Scientist: The target is a lysozyme from Rhizobiaceae, and the site is a mostly helical patch of its surface. The binder is an antibody Fv.

Target sequence: MAINSASEQLIKSFEACKLTCYADAIGVPTIGWGTTKGLKKSDIGKKTITQSEADRLFSRDVAQFEKAVLGLVKVPLTPNQFGALVSFTYNCGSANLAASTLLKKVNAKDFAGAANEFARWNKAGGQVLAGLTRRRAAEATLFATP

Starting design: VH: QVQLQESGPGLVKPSETLSLTCTVSGFSISYNEWHWVRQAPGKGLEWLGVIIGPGIAIYNTPFTSRLTISVDTSKNQFSLKLSSVTAADTAVYYCARMKDDVFDHWGQGTLVTVSS VL: EIVLTQSPDFQSVTPKEKVTITCRASQSVGKDLHWYQQKPDQSPKLLIKHASTLESGIPSRFSGSGSGTDFTLTINSLEAEDAATYYCQQILGLPFTFGQGTKLEIK

Modelled complex:
């Protein structure tokens, strides 16, 4: 199962695309739409890619998170529910989804309760971030949209 | 480079629907966040809502029953419809882009007057 | 909803003087507060982002400070073109909210 266009655009709305490799906030080499896989520290400031390659890397990276969501969710999902969970997992990681009350409520088919759980995931380093708050709200809205 | 411009009727009758379009040039509306903000004459700024990506809209609570924000990616435009307007909806309406948590580009604004 | 209260509402000022405008939030917004300048019949213009970071192209006479609930915009050595209305904005929570504005006029 692949994310729909709405979900891809949601993810890309909150991610920057950079064509030269850079260090993220904790020093991890990163390129494109947030790709970290296959990069070395020596690539920082040196490795470049085209926009087309950045989009290809995005599609490959999204596939990993699609698989993670499909492996963790035990109930049928709508395309919007699936995409919202993939967007969450893209940003927060599959370990966080796996340990979340969000996932527990999804697997109990408590979709209204699950939609309310996105908002809890608005912190980085113990601090509420405005961008995460908006992203969680957009994901919850997508999840709740038939 | 990135430019936003509002367009639509400057006069709307009470109880009718206010309809505005923001045309974006120099950047794709499929990315970042696209907001509507208004300012009643002689008053402060009021955030109305945002559209994100393909049409995920979030509205300021007082407007949730009357406001629709939509996107047309083929025209690189996003739009506002506000139903059941009254004189209290008379304002300058701005569209704006939010990037990295700041409104970095604003339209010129367009005055909409609600009057018989 | 997070309410922002600016002080003063209005100030008549002499060129070359230092001007201070305050913004108080009803709850902590960390550093998620921006300052805008708006001249008559113009759209708002970003001056200061994240409480204290000067936007590119804005004169160095403008500065911002504060965090949490109490914020200050300072204009060092006011110029005539600084006559405008100034707004603070929080971006921590939805809905985004603005202060009521502070109008500066030149004596």
């Amino acid at each position: 199962m692949a994310i729909n266009s709405a979900s891809e655009q949601l993810i890309k709305s909150f991610e920057a695309c950079k064509l030269t490799c850079y260090a993220d906030a904790i020093g991890v080499p990163t390129i494109g739409w947030g790709t970290t896989k296959g990069l070395k520290k020596s690539d920082i400031g040196k490795k470049t890619i085209t926009q087309s390659e950045a989009d290809r890397l995005f599609s490959r990276d999204v596939a990993q998170f699609e698989k993670a969501v499909l492996g963790l969710v035990k109930v049928p999902l709508t395309p919007n529910q699936f995409g919202a969970l993939v967007s969450f997992t893209y940003n927060c990681g599959s370990a966080n989804l796996a340990a979340s009350t969000l996932l527990k409520k999804v697997n109990a088919k408590d979709f209204a309760g699950a939609a309310n759980e996105f908002a809890r995931w608005n912190k980085a380093g113990g601090q509420v971030l405005a961008g995460l708050t908006r992203r969680r709200a957009a994901e919850a809205t997508l999840f709740a949209t038939p | 480079q990135v430019q936003l411009q509002e367009s639509g009727p400057g006069l709307v009758k009470p109880s009718e629907t206010l309809s505005l379009t923001c045309t974006v040039s120099g950047f794709s509306i499929s990315y970042n966040e696209w907001h509507w903000v208004r300012q009643a004459p002689g008053k402060g700024l009021e955030w109305l809502g945002v559209i994100i990506g393909p049409g995920i809209a979030i509205y300021n609570t007082p407007f949730t029953s009357r406001l629709t924000i939509s996107v047309d990616t083929s025209k690189n435009q996003f739009s506002l419809k506000l139903s059941s307007v009254t004189a209290a909806d008379t304002a300058v309406y701005y569209c704006a882009r939010m990037k990295d948590d700041v409104f970095d580009h604003w339209g010129q604004g367009t005055l909409v007057t609600v009057s018989s | 909803e997070i309410v922002l209260t600016q002080s003063p509402d209005f100030q008549s000022v002499t060129p070359k003087e230092k001007v201070t405008i305050t913004c108080r939030a009803s709850q902590s917004v960390g550093k998620d507060l921006h300052w805008y300048q708006q001249k008559p019949d113009q759209s708002p213009k970003l001056l200061i982002k994240h409480a204290s970071t000067l936007e590119s192209g804005i004169p160095s006479r403008f500065s911002g400070s504060g965090s949490g609930t109490d914020f200050t915009l300072t204009i060092n050595s006011l110029e005539a073109e600084d006559a405008a209305t100034y707004y603070c904005q929080q971006i921590l929570g939805l809905p985004f909210t603005f202060g009521q504005g502070t109008k500066l006029e030149i004596k």

Colleague: All structures and binding outcomes here are computed predictions, not measurements. Numbering runs sequentially along each chain, with HC and LC marking the binder's heavy and light chains. Initially, HC Glu33 and HC Asp101 form salt bridges with target Arg134, and LC Phe96 rests against it. HC Ile52 meets target Phe14, while HC Ile56 covers target Ala138 and Thr141.

Scientist: Call the best design so far the parent. What does swapping HC aspartate 101 to tryptophan do to binding?

Colleague: Predicted binding falls sharply. This CDR-H3 position loses the charge that pairs with target Arg134, and the binder cannot be placed reliably, leaving the new contacts unknown.

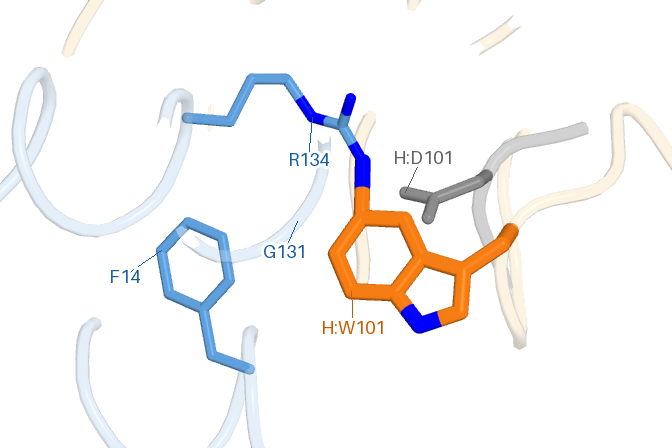
HC aspartate 101 to tryptophan, with the old side chain gray, the new orange, and target Phe14, Gly131 and Arg134 blue. These views use one predicted model apiece and draw its polar contacts as dashes; the description keeps to bonds found in a majority of the models.

Scientist: Does combining HC tyrosine 31 to tryptophan, asparagine 32 to tyrosine and glutamate 33 to aspartate make a better binder?

Colleague: No, a far poorer one is predicted, with no dependable placement. Of these CDR-H1 residues, only Glu33 has steady contact in the parent. The shorter aspartate may not reach target Arg134, but no swap is isolated.

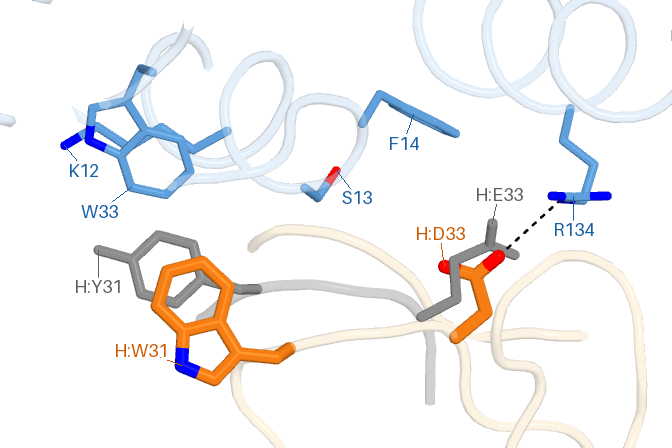
HC tyrosine 31 to tryptophan and glutamate 33 to aspartate, near target Lys12, Ser13, Phe14, Trp33 and Arg134.

Scientist: Does HC isoleucine 56 to leucine improve the fit?

Colleague: No, predicted binding is about unchanged, so the parent stays. This CDR-H2 residue keeps target Ala138 and trades Thr141 for Leu10 and Leu142, apparently an even exchange.

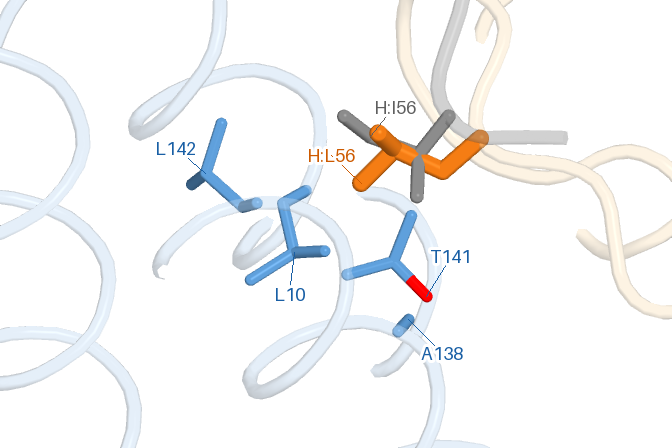
HC isoleucine 56 to leucine, with target Leu10, Ala138, Thr141 and Leu142.

Scientist: Rate HC isoleucine 56 to valine: helps, hurts or neutral?

Colleague: It helps predicted binding and is kept. Valine retains target Ala138 and Thr141 and adds Leu142, while HC Met98 gains contact with target Arg134. A smaller, still beta-branched side chain may sit more comfortably against this helix.

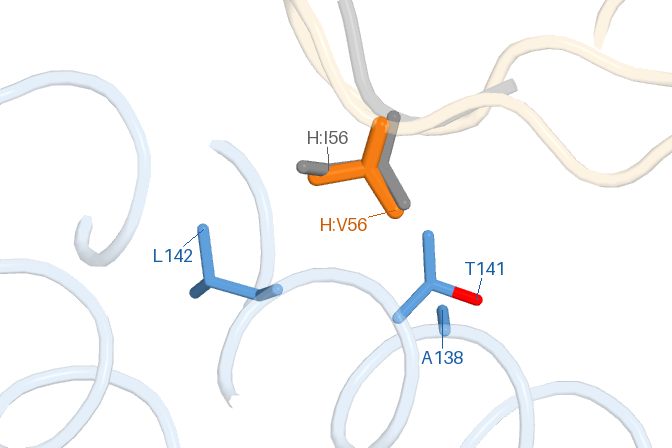
HC isoleucine 56 to valine, with target Ala138, Thr141 and Leu142.

Scientist: Is HC proline 54 to alanine harmful or helpful?

Colleague: Neither, as modelled, so proline stays in CDR-H2. Its ring lies against target Gln9, which alanine only grazes, suggesting that this contact contributes little.

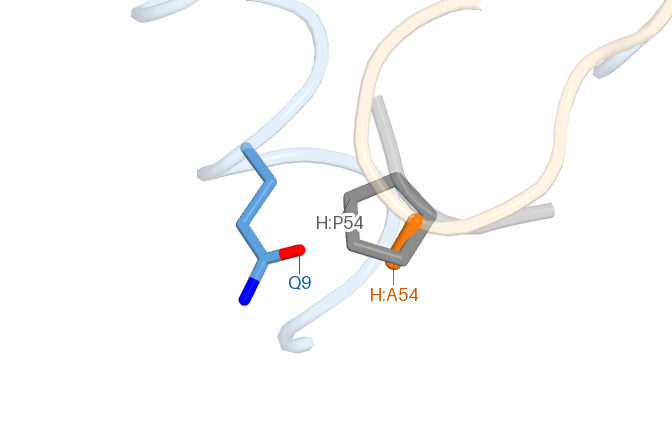
HC proline 54 to alanine, beside target Gln9.

Scientist: Summarise the effect of HC aspartate 101 to tyrosine.

Colleague: Predicted binding is essentially unaltered, and aspartate stays. Tyrosine gives up the salt bridge and just brushes target Phe14, Gly131 and Arg134. The binder shifts: HC Ile52 reaches Arg134, and the backbone hydrogen bond to target Ser13 passes from HC Gly53 to HC Asn32. Such rearrangement may compensate, though the contacts don't explain why tryptophan, in the earlier parent, fares so differently.

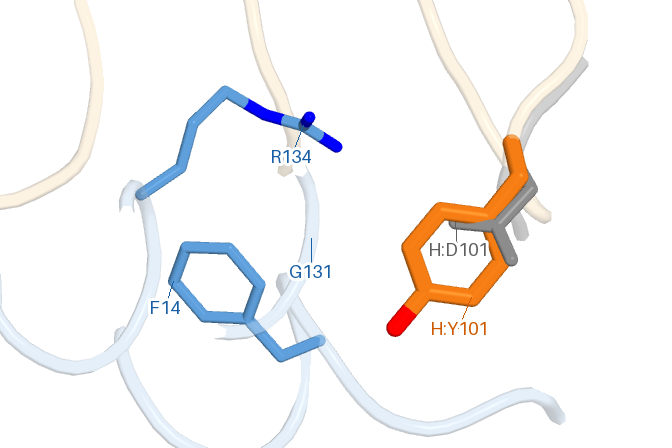
HC aspartate 101 to tyrosine near target Phe14, Gly131 and Arg134, with the old binder overlaid on the new pose.

Scientist: Does LC glycine 30 to asparagine beat the parent?

Colleague: Yes, it is the better predicted binder and becomes the parent. Glycine has no stable contact, whereas the amide lets CDR-L1 hydrogen-bond to the backbone of target Val128, in a loop. LC Leu92 and LC Leu94 also gain contacts with target Ala130 and Thr133, respectively.

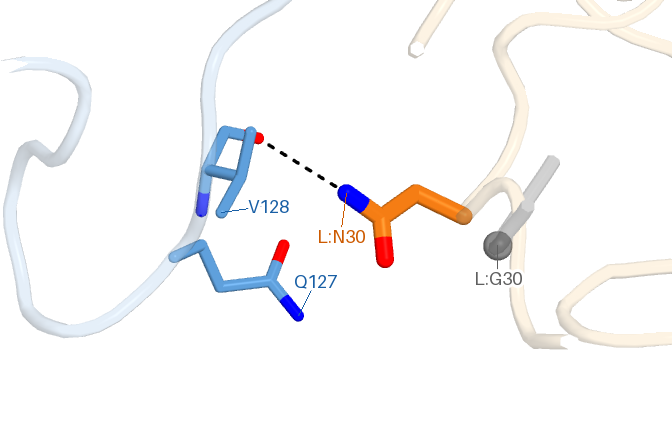
LC glycine 30 to asparagine, with target Gln127 and Val128.

Scientist: Does LC phenylalanine 96 to leucine improve complementarity?

Colleague: No, computed binding is much the same, and phenylalanine stays. Leucine loses this CDR-L3 position's contact with target Arg134, so the ring seems dispensable.

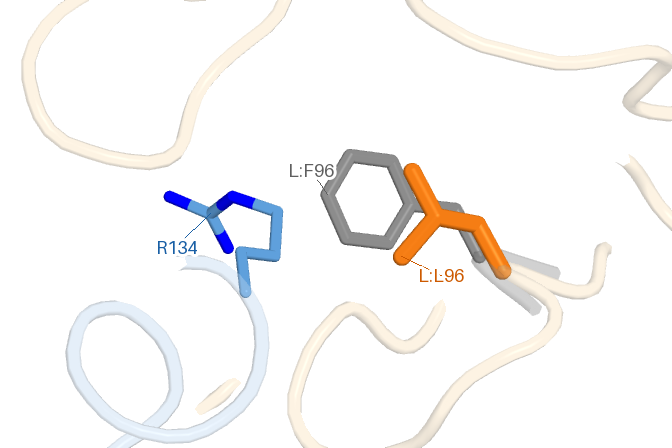
LC phenylalanine 96 to leucine, beside target Arg134.

Scientist: How would you rate LC leucine 92 to asparagine?

Colleague: It hurts predicted binding and is dropped. In CDR-L3, leucine nestles against target Val128 and Ala130, while asparagine only skims Val128 and Thr133. A polar amide probably suits this nonpolar patch poorly. HC Pro54 also loses target Ala6, and LC Leu94 loses target Thr133.

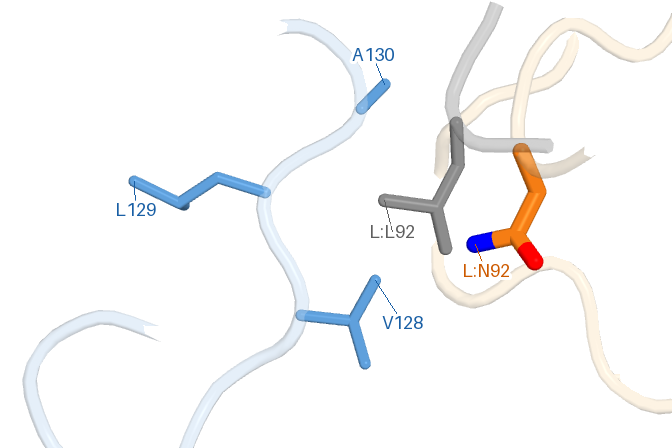
LC leucine 92 to asparagine, with target Val128, Leu129 and Ala130.

Scientist: Is LC leucine 94 to valine harmful or helpful?

Colleague: Very harmful, by prediction. This CDR-L3 leucine lies across target Thr133 and Arg134. Valine may be too short to do likewise, but the variant has no trustworthy pose to confirm that.

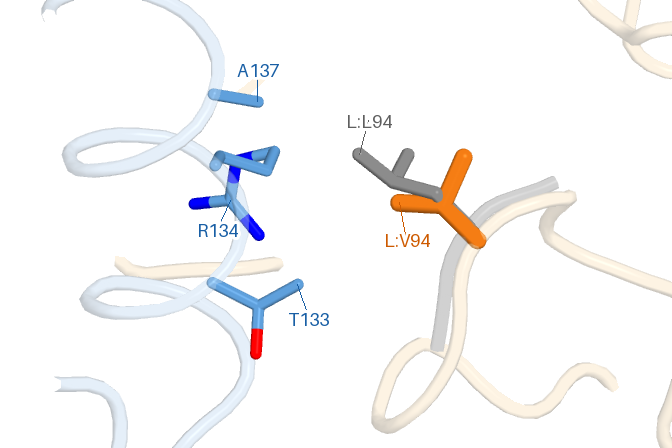
LC leucine 94 to valine, with target Thr133, Arg134 and Ala137.

Scientist: What follows from HC glutamate 33 to tyrosine, HC proline 54 to isoleucine and LC phenylalanine 96 to tryptophan in one step?

Colleague: Greatly reduced predicted binding, with no reliable placement. The parent's proline meets target Ala6 and Gln9, and the other two residues contact target Arg134. Removing a salt bridge while crowding that arginine could be responsible, but the swaps cannot be separated.

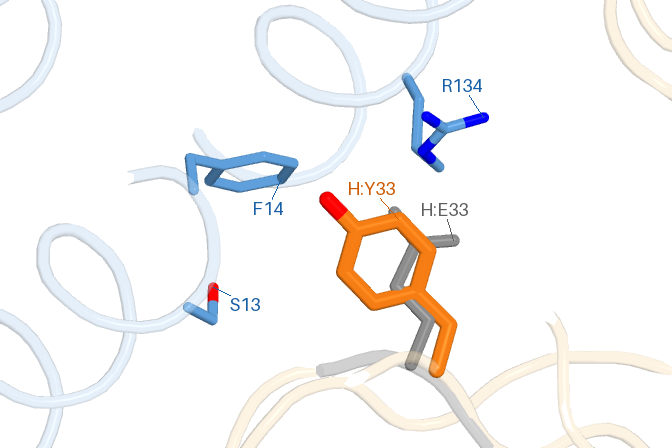
HC glutamate 33 to tyrosine, with target Ser13, Phe14 and Arg134.

Scientist: Is the HC asparagine 32 to glutamine version a better binder?

Colleague: Yes, it is predicted to be, and it carries forward. Both amides only graze target Ser13, so direct contact doesn't explain the gain. Neighbouring HC Tyr31 now meets target Gln9, perhaps through an adjustment of CDR-H1.

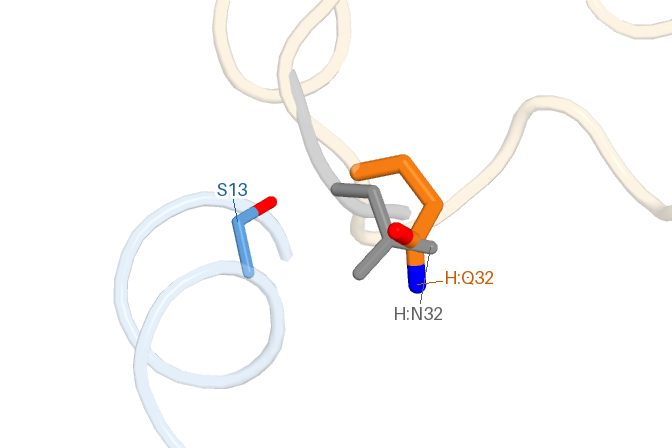
HC asparagine 32 to glutamine, beside target Ser13.

Scientist: Do HC tyrosine 31 to glycine, HC proline 54 to glutamate and LC asparagine 30 to glycine together improve the fit?

Colleague: No, modelled binding worsens, so the parent stands. At HC 31, packing against target Gln9 and Lys12 gives way to a backbone hydrogen bond with Gln9. HC Glu54 keeps target Gln9, loses Ala6 and hydrogen-bonds to Ser5. LC Gly30 loses target Gln127 and Val128. Undoing that helpful LC swap plausibly contributes, though its share is unknown.

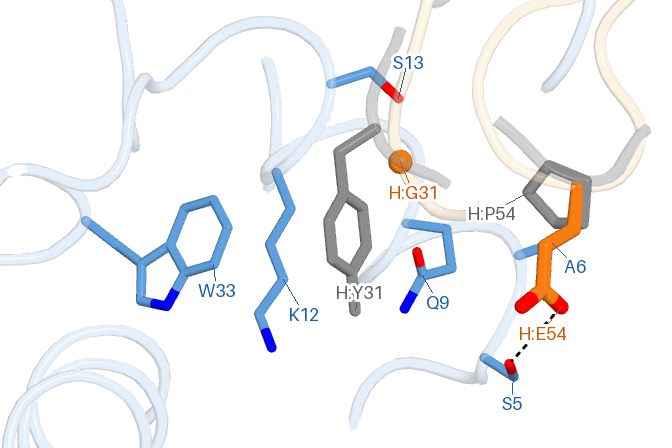
HC tyrosine 31 to glycine and proline 54 to glutamate, near target Ser5, Ala6, Gln9 and Lys12.

Scientist: Rate LC phenylalanine 96 to leucine on the current parent.

Colleague: Neutral again in the prediction, and not kept. The contact with target Arg134 disappears as before, at no evident cost.

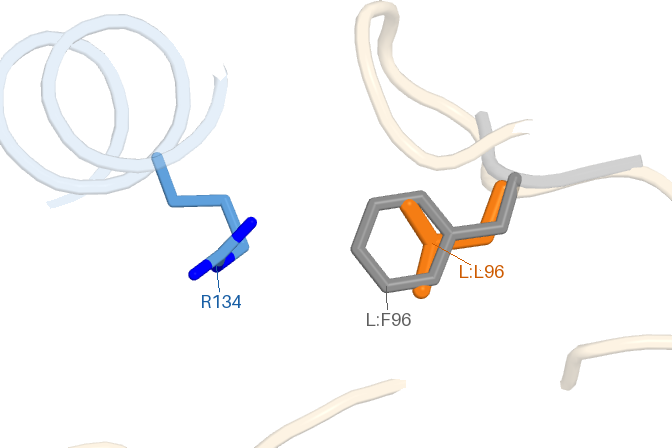
LC phenylalanine 96 to leucine, with target Arg134.

Scientist: Is a step combining HC proline 54 to tyrosine, LC asparagine 30 to tyrosine and LC aspartate 32 to leucine harmful or helpful?

Colleague: Helpful to predicted binding, and all three are kept. HC Tyr54 retains target Gln9 but loses Ala6. In CDR-L1, Tyr30 leans on target Val128, giving up the hydrogen bond and the Gln127 contact, while Leu32 settles against target Ala130, which aspartate hardly reaches.

LC Ile91 also gains target Ala130. LC Leu92 loses target Val128 but its backbone hydrogen-bonds to Thr133, which LC Leu94 releases. Better nonpolar cover around Ala130 may explain the gain, though no single swap can take credit.

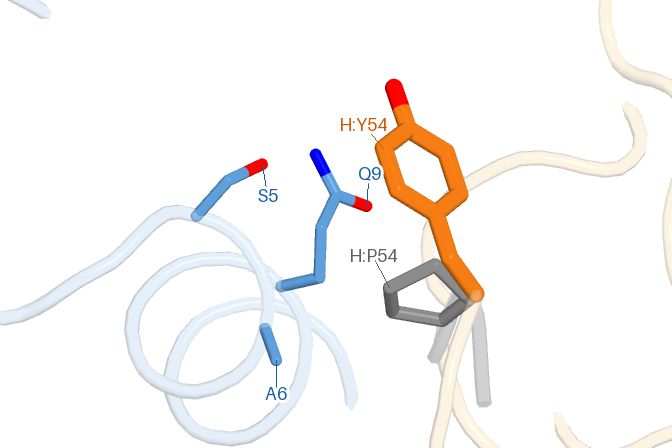
HC proline 54 to tyrosine, with target Ser5, Ala6 and Gln9.

Scientist: Which design is best overall?

Colleague: This one, carrying HC Gln32, Tyr54 and Val56 with LC Tyr30 and Leu32. It is predicted to bind far better than the start, with a confidently modelled interface.

Final design: VH: QVQLQESGPGLVKPSETLSLTCTVSGFSISYQEWHWVRQAPGKGLEWLGVIIGYGVAIYNTPFTSRLTISVDTSKNQFSLKLSSVTAADTAVYYCARMKDDVFDHWGQGTLVTVSS VL: EIVLTQSPDFQSVTPKEKVTITCRASQSVYKLLHWYQQKPDQSPKLLIKHASTLESGIPSRFSGSGSGTDFTLTINSLEAEDAATYYCQQILGLPFTFGQGTKLEIK

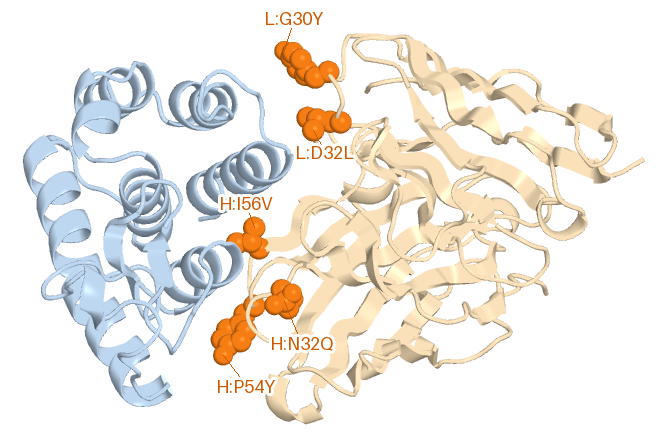
The whole final complex, with the target pale blue, the binder pale orange and side chains that differ from the start as orange spheres.

Scientist: So what does this target want from a binder?

Colleague: The predictions favor surrounding target Arg134 with acids at HC 33 and 101 and nonpolar support from HC Met98 and LC Leu94. They favor compact valine at HC 56 against target Ala138, Thr141 and Leu142, and glutamine over asparagine at HC 32. The best design also sets tyrosines at HC 31 and 54 against target Gln9, and aromatic or aliphatic LC residues over target Val128 and Ala130.

LC 96 tolerates leucine, and HC 101 tolerates tyrosine with a shifted pose. The predictions disfavor tryptophan at HC 101, shortening LC Leu94 to valine and polar asparagine at LC 92. Replacing HC Glu33 also looks risky, although that evidence comes only from combined swaps.